User: The target is a DUF3168 domain-containing protein from a marine sediment metagenome, possibly just one domain of it, and the binder is a nanobody.

Target sequence: MIDAVAAIREVLLADAALVVKVGDRVYLQRLPEGHDFDNQAVVLTIRGGSTDLYVPFIRPSVQFQCWGKDTIDAQETYRLLHDALHDKSRVAVGSGFLVYAFEEVHGQNLIDPDSKRPYVVAMFRAILRKD

Starting nanobody: QVQLQESGGGLVQAGGSLRLSCAASGRGFDDYEIAWFRQTPGKEREFVAAIILKYDILLYADSVKGRLTISRGNAKNTVSLQMNVLKPDDTAVYYCAALGIHSLGGYDYWGQGTQVTVSS

A model of the two together, with the target as the first chain:
């Protein structure tokens, strides 16, 4: 079984422009407790995958949250994520192989009601295989 | 809601070529991924190739890479599978199938299949 989370995270962490701004702050599902909101970060959530054993690919739908200290900063995180992943193809990583990725839903500016912090949410489709 | 029908199957000598066609009826054709599968008796279905129509993204099984080519067909709402340098191992019933590109499930719509037989 392909580890979609690991593979997508490895693709993002290999992008120099993104990493300059977010470091290793690419998280699963939610920001960690104690996250410093002055720092840019990406949170990803996998929305399903392939259950068909006959198909050598999975096609996760991936939600991203792109965080920053204000809306302008969060939009920068989103543009860096977009450039790191949109139209990315044929990328080998330790946990798999990214065949192709594309944006399904453009970034939308939101305010988190609990923290009152801005973030951008976007949806991507990734196509992954073993090897 | 899409209905699929395959055509172009038949008997061919090893080393020969065939062109399969998948015709779709219904609305929203470009919102689908169209795939070809094949199946021999007693075996599980095998993925062959797929096209994500909206983005023109092509996917191939390793076993057919370089010999089979999936593309949009010449006729409206069709997908073609060009099959070259055919081998006896390619003998199977070939099915086209459709999956909405935002679906989280498996292929929901299937054709009835077309037989390809490759003689040595």

Where does the nanobody sit?

Expert: It covers strands carrying the target's R59, F57, Y100, F102 and E104, plus a loop bearing Y54, V55 and P56. Nanobody framework residues meet that loop, while CDR2 and CDR3 lie against the strands. All structures and binding effects here are inferred by computation, not observed. Numbering is sequential along each chain, with no antibody scheme.

User: What does L104H do in the nanobody's CDR3?

Expert: The modelled interface improves. Leucine only grazes the target's G49, whereas histidine rests against G48 and G49 and hydrogen-bonds to the G49 backbone. Glycines leave a strand's backbone exposed, which probably suits a flat, polar ring. This variant becomes the parent sequence, the basis for comparison.

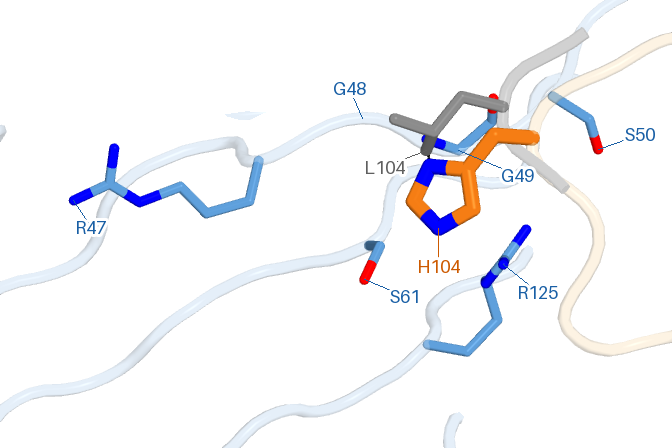
L104H near the target's G48, G49 and S50, with the old side chain gray, the new one orange and target residues blue. Each close-up shows one of several predicted models, with close polar atoms joined by dashes; the description keeps to bonds found in a majority of the models.

User: And Y55F, in CDR2?

Expert: It comes out far ahead in the prediction and joins the parent sequence. Both rings pack against the target's Y100 and F102, so this aromatic patch may simply prefer a ring without a hydroxyl. Elsewhere, the backbones of binder S103 and G105 gain hydrogen bonds to target S50, while binder Y60 and D62 lose a backbone hydrogen bond and a salt bridge, respectively, to target R129.

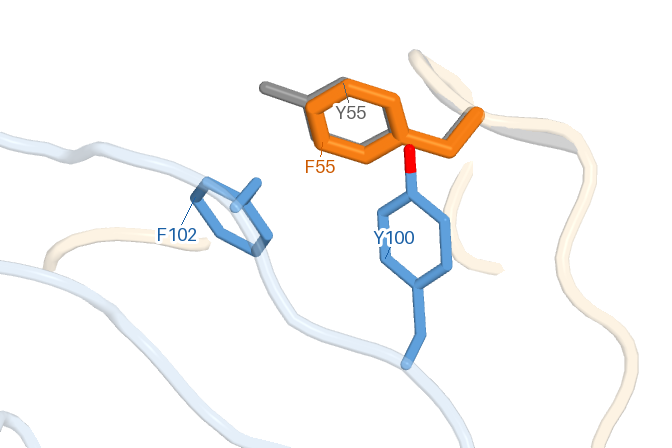
Y55F beside the target's Y100 and F102.

User: What about L53V, also in CDR2?

Expert: The modelled interface improves, so valine is carried forward. Neither side chain makes lasting contact with the target, and binder Y107 stops packing against target D52. The contacts don't explain the gain.

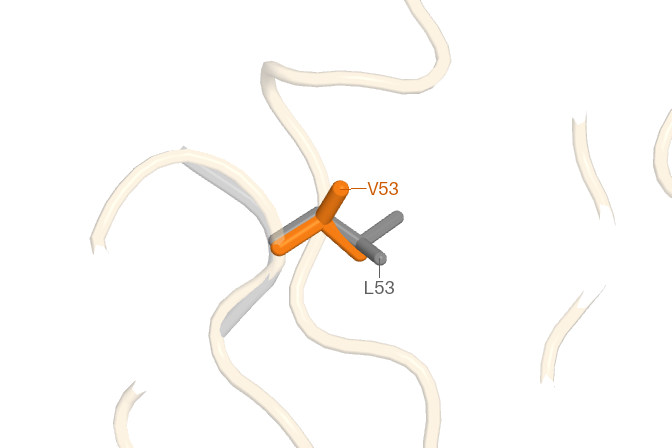
L53V, with no target residue near enough to draw.

User: Suppose the CDR2 substitution is L59R.

Expert: That variant falls far behind in the prediction, with no reliable placement on the target. Leucine sits against the target's F57 and V99, a hydrophobic surface likely to be a poor home for a long, charged side chain. Leucine stays.

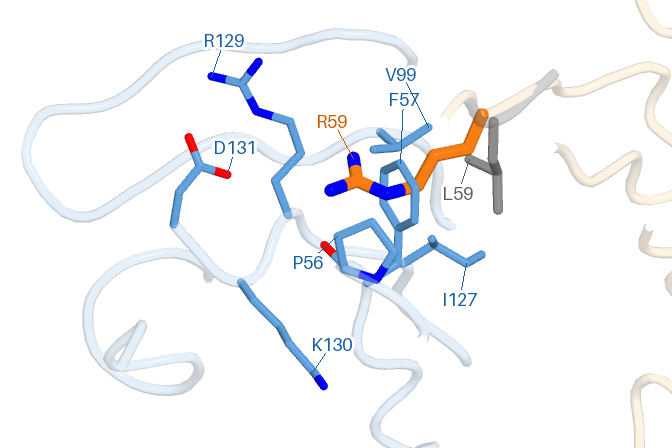
L59R laid onto the parent's pose, near the target's F57, V99 and R129.

User: How does G105L fare in CDR3?

Expert: The modelled interface deteriorates. Glycine's backbone hydrogen bond to target S50 goes, and leucine merely brushes G49 and S50. Binder L99 and S103 also lose their contacts with S50. A bulky side chain may be hard to fit so close to the strand, and the parent keeps glycine.

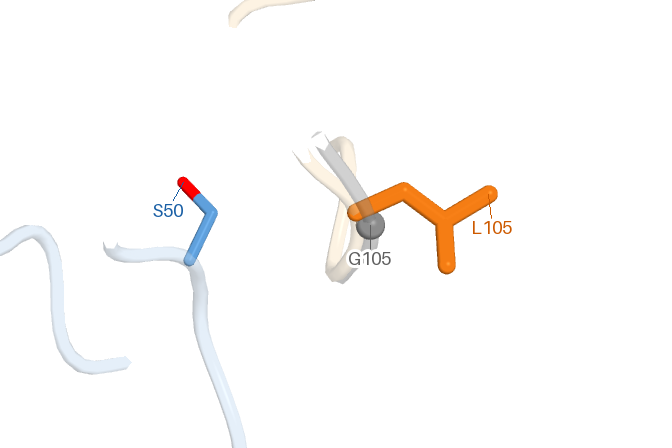
G105L next to the target's S50.

User: What happens with F55L?

Expert: It comes out far behind in the prediction and is dropped. Phenylalanine's packing against the target's Y100 and F102 gives way to an uncertain pose. Leucine is hydrophobic too, but presumably cannot replace the broad face of a ring.

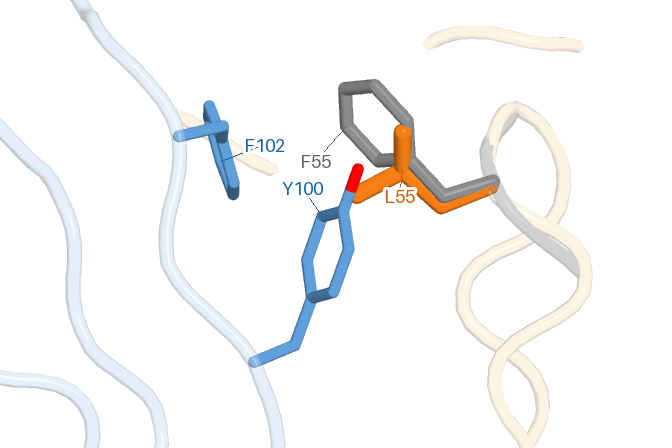
F55L laid onto the parent's pose, beside the target's Y100 and F102.

User: And G105Q?

Expert: This variant comes out behind in the prediction, so glycine remains. Like leucine, glutamine only skims the target's G49 and S50, and binder residues 99, 103 and 105 lose their hold on S50. A polar and a nonpolar residue both do poorly, which suggests size is the difficulty.

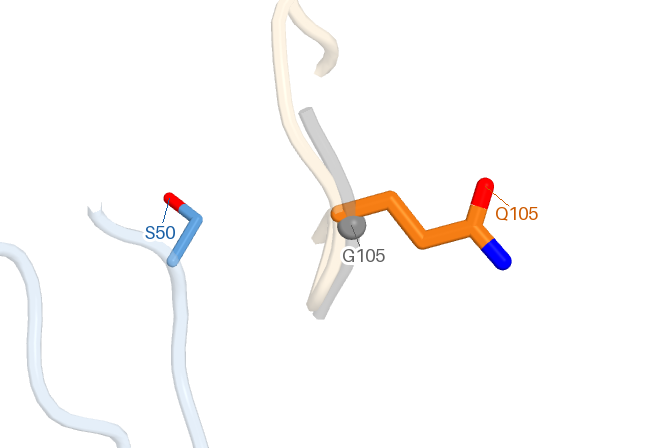
G105Q next to the target's S50.

User: What does I57F do in CDR2?

Expert: The modelled interface deteriorates sharply. Isoleucine packs against target Y100, but with phenylalanine no dependable pose emerges. The larger, rigid ring may not fit the space that isoleucine fills, and the parent is unchanged.

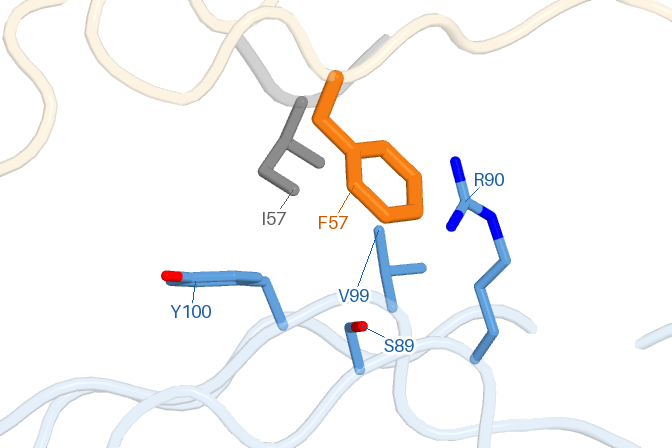
I57F among the target's S89, R90, V99 and Y100.

User: How about Y107R, in CDR3?

Expert: Far behind in the prediction, and it is not kept. Tyrosine hydrogen-bonds to target R59, while arginine finds no stable partner, perhaps repelled by that like charge. The nanobody shifts: its F37 and F47 leave target V55, and its E44 leaves Y54. New packing of binder E33, F37 and L99 against target R59, L53 and Y54, respectively, does not compensate.

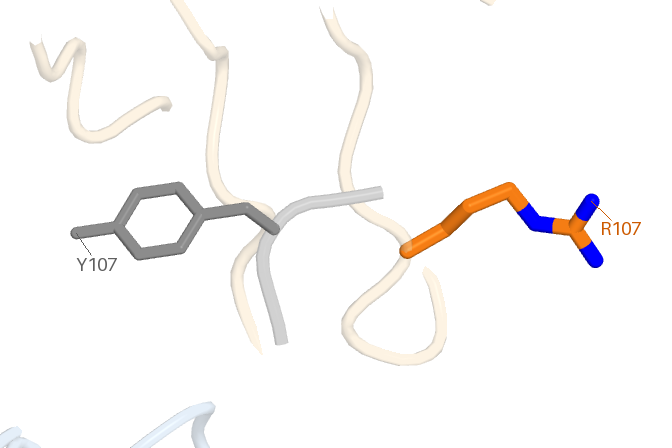
Y107R with the old binder laid onto the new pose, and no target residue near enough to draw.

User: What if H104L restores the original leucine in the current parent?

Expert: The modelled interface deteriorates, so histidine stays. Leucine packs against target G49 alone, where histidine also covers G48, and the backbone hydrogen bonds from binder S103 and G105 to target S50 disappear. Histidine seems to help seat this stretch of CDR3 along the strand.

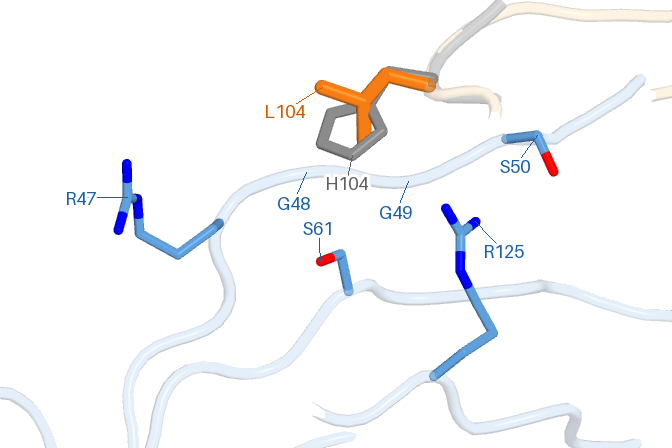
H104L near the target's G48, G49 and S50.

User: And I57T?

Expert: The prediction puts it far behind, and isoleucine is retained. Instead of resting on target Y100, the residue now touches target F57, V99 and R129 and hydrogen-bonds to R90, in a shifted pose. Binder E33 and I52 reach target F57, and F37 moves to Y54, but the framework loses its packing on V55 and the E44 contact with Y54. Threonine may be too small and polar to hold the original arrangement, and new contacts need not mean a better interface.

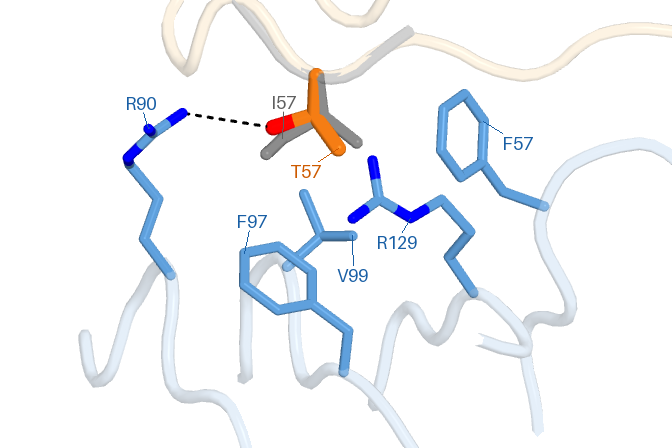
I57T with the old binder laid onto the new pose, near the target's F57, R90, V99 and R129.

User: What does F55M give?

Expert: A large deterioration of the modelled interface, so phenylalanine remains. As with leucine, the nanobody has no trustworthy pose. Flexible methionine apparently cannot substitute for a ring against the target's Y100 and F102.

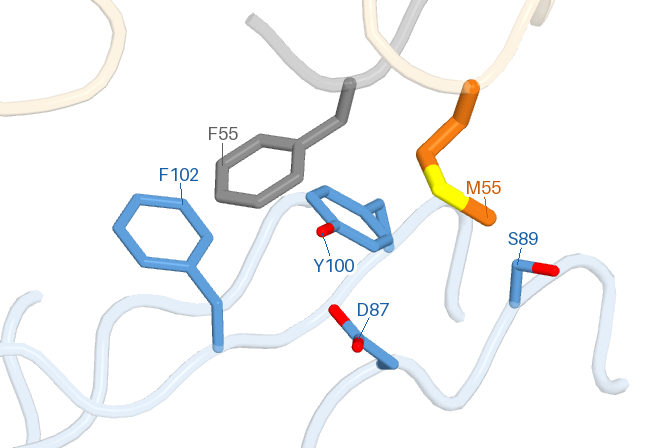
F55M near the target's D87, S89, Y100 and F102.

User: How does Y107H compare with the parent?

Expert: It comes out behind in the prediction, though less so than arginine, and is set aside. Histidine only grazes target R59, probably being too short to reproduce tyrosine's hydrogen bond. Binder S103 and G105 also lose their backbone bonds to target S50.

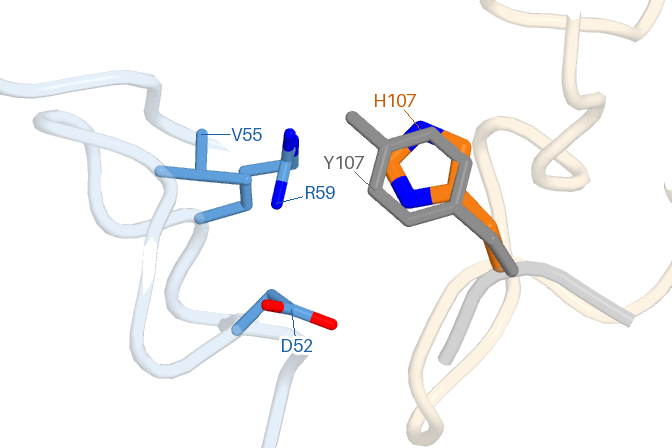
Y107H near the target's D52, V55 and R59.

User: What about I101V, in CDR3?

Expert: The modelled interface deteriorates greatly, and the parent keeps isoleucine. Its packing against target F102 dwindles to glancing contact with F102, E104 and R125, and the S103 and G105 bonds to target S50 go. Binder Y60 regains its backbone bond to target R129 and Y107 its packing on D52, without making up the loss. The one extra carbon of isoleucine appears necessary to reach the ring.

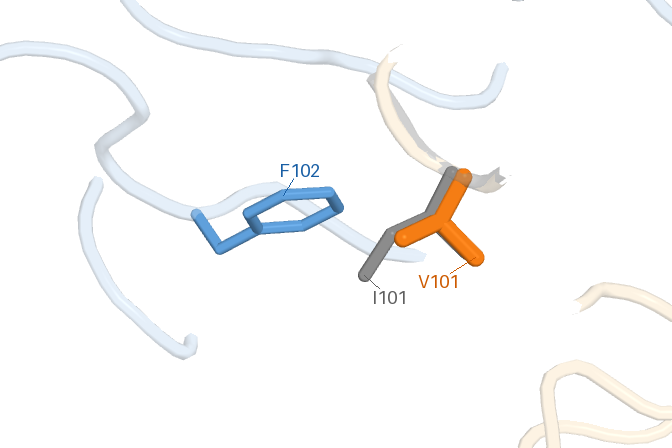
I101V beside the target's F102.

User: And G105S?

Expert: It comes out about level in the prediction, and the parent sequence stands. Serine only brushes the target's G49 and S50, and the same S50 contacts vanish as with leucine and glutamine. Those lost contacts alone therefore cannot explain why the larger residues fall behind. Smallness seems to matter more.

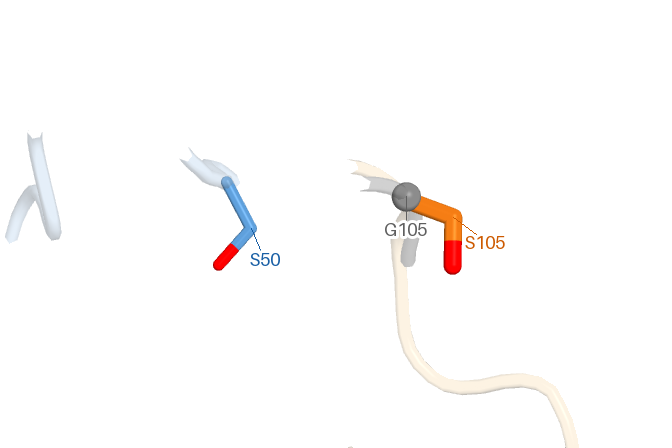
G105S next to the target's S50.

User: Which design is best overall?

Expert: The one carrying L53V, Y55F and L104H. It comes out far ahead of the starting nanobody in the prediction, with a confidently modelled interface.

Final nanobody: QVQLQESGGGLVQAGGSLRLSCAASGRGFDDYEIAWFRQTPGKEREFVAAIIVKFDILLYADSVKGRLTISRGNAKNTVSLQMNVLKPDDTAVYYCAALGIHSHGGYDYWGQGTQVTVSS

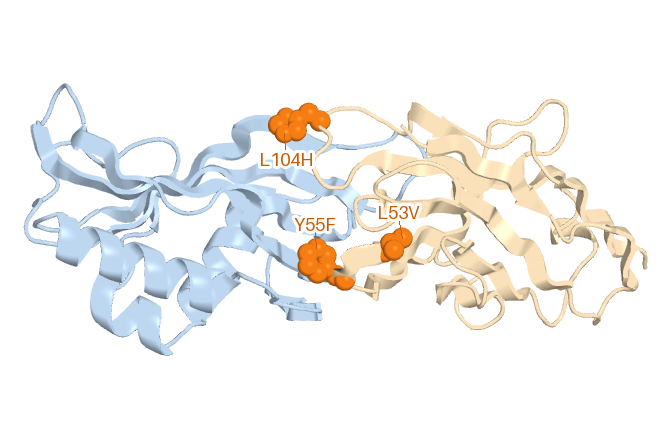
The whole final complex, with the target pale blue, the binder pale orange and side chains that differ from the start as orange spheres.

User: So what does this target want from a binder?

Expert: The predictions favor closely fitted hydrophobic side chains on the target's F57, V99, Y100 and F102. On the binder, that means phenylalanine at 55, isoleucine at 57 and 101, and leucine at 59. Valine is preferred to leucine at 53, for reasons the contacts leave open.

Along the target's G48 to S50, they favor histidine at binder position 104 and a small residue, glycine or serine, at 105. Tyrosine at 107 supplies a hydrogen bond to target R59. The modelled interface also rests on binder E33 pairing with R59, H102 bonding to target E104, and framework F37, E44, R45 and F47 holding the loop around target Y54 and V55, though no variant tests these positions.

The predictions disfavor arginine at binder 59 or 107, histidine at 107, leucine at 104 and bulk at 105. They also count against losing the ring at 55 or restoring its hydroxyl, putting phenylalanine or threonine at 57, and shortening 101 to valine. On this surface, shape appears to matter as much as hydrophobicity.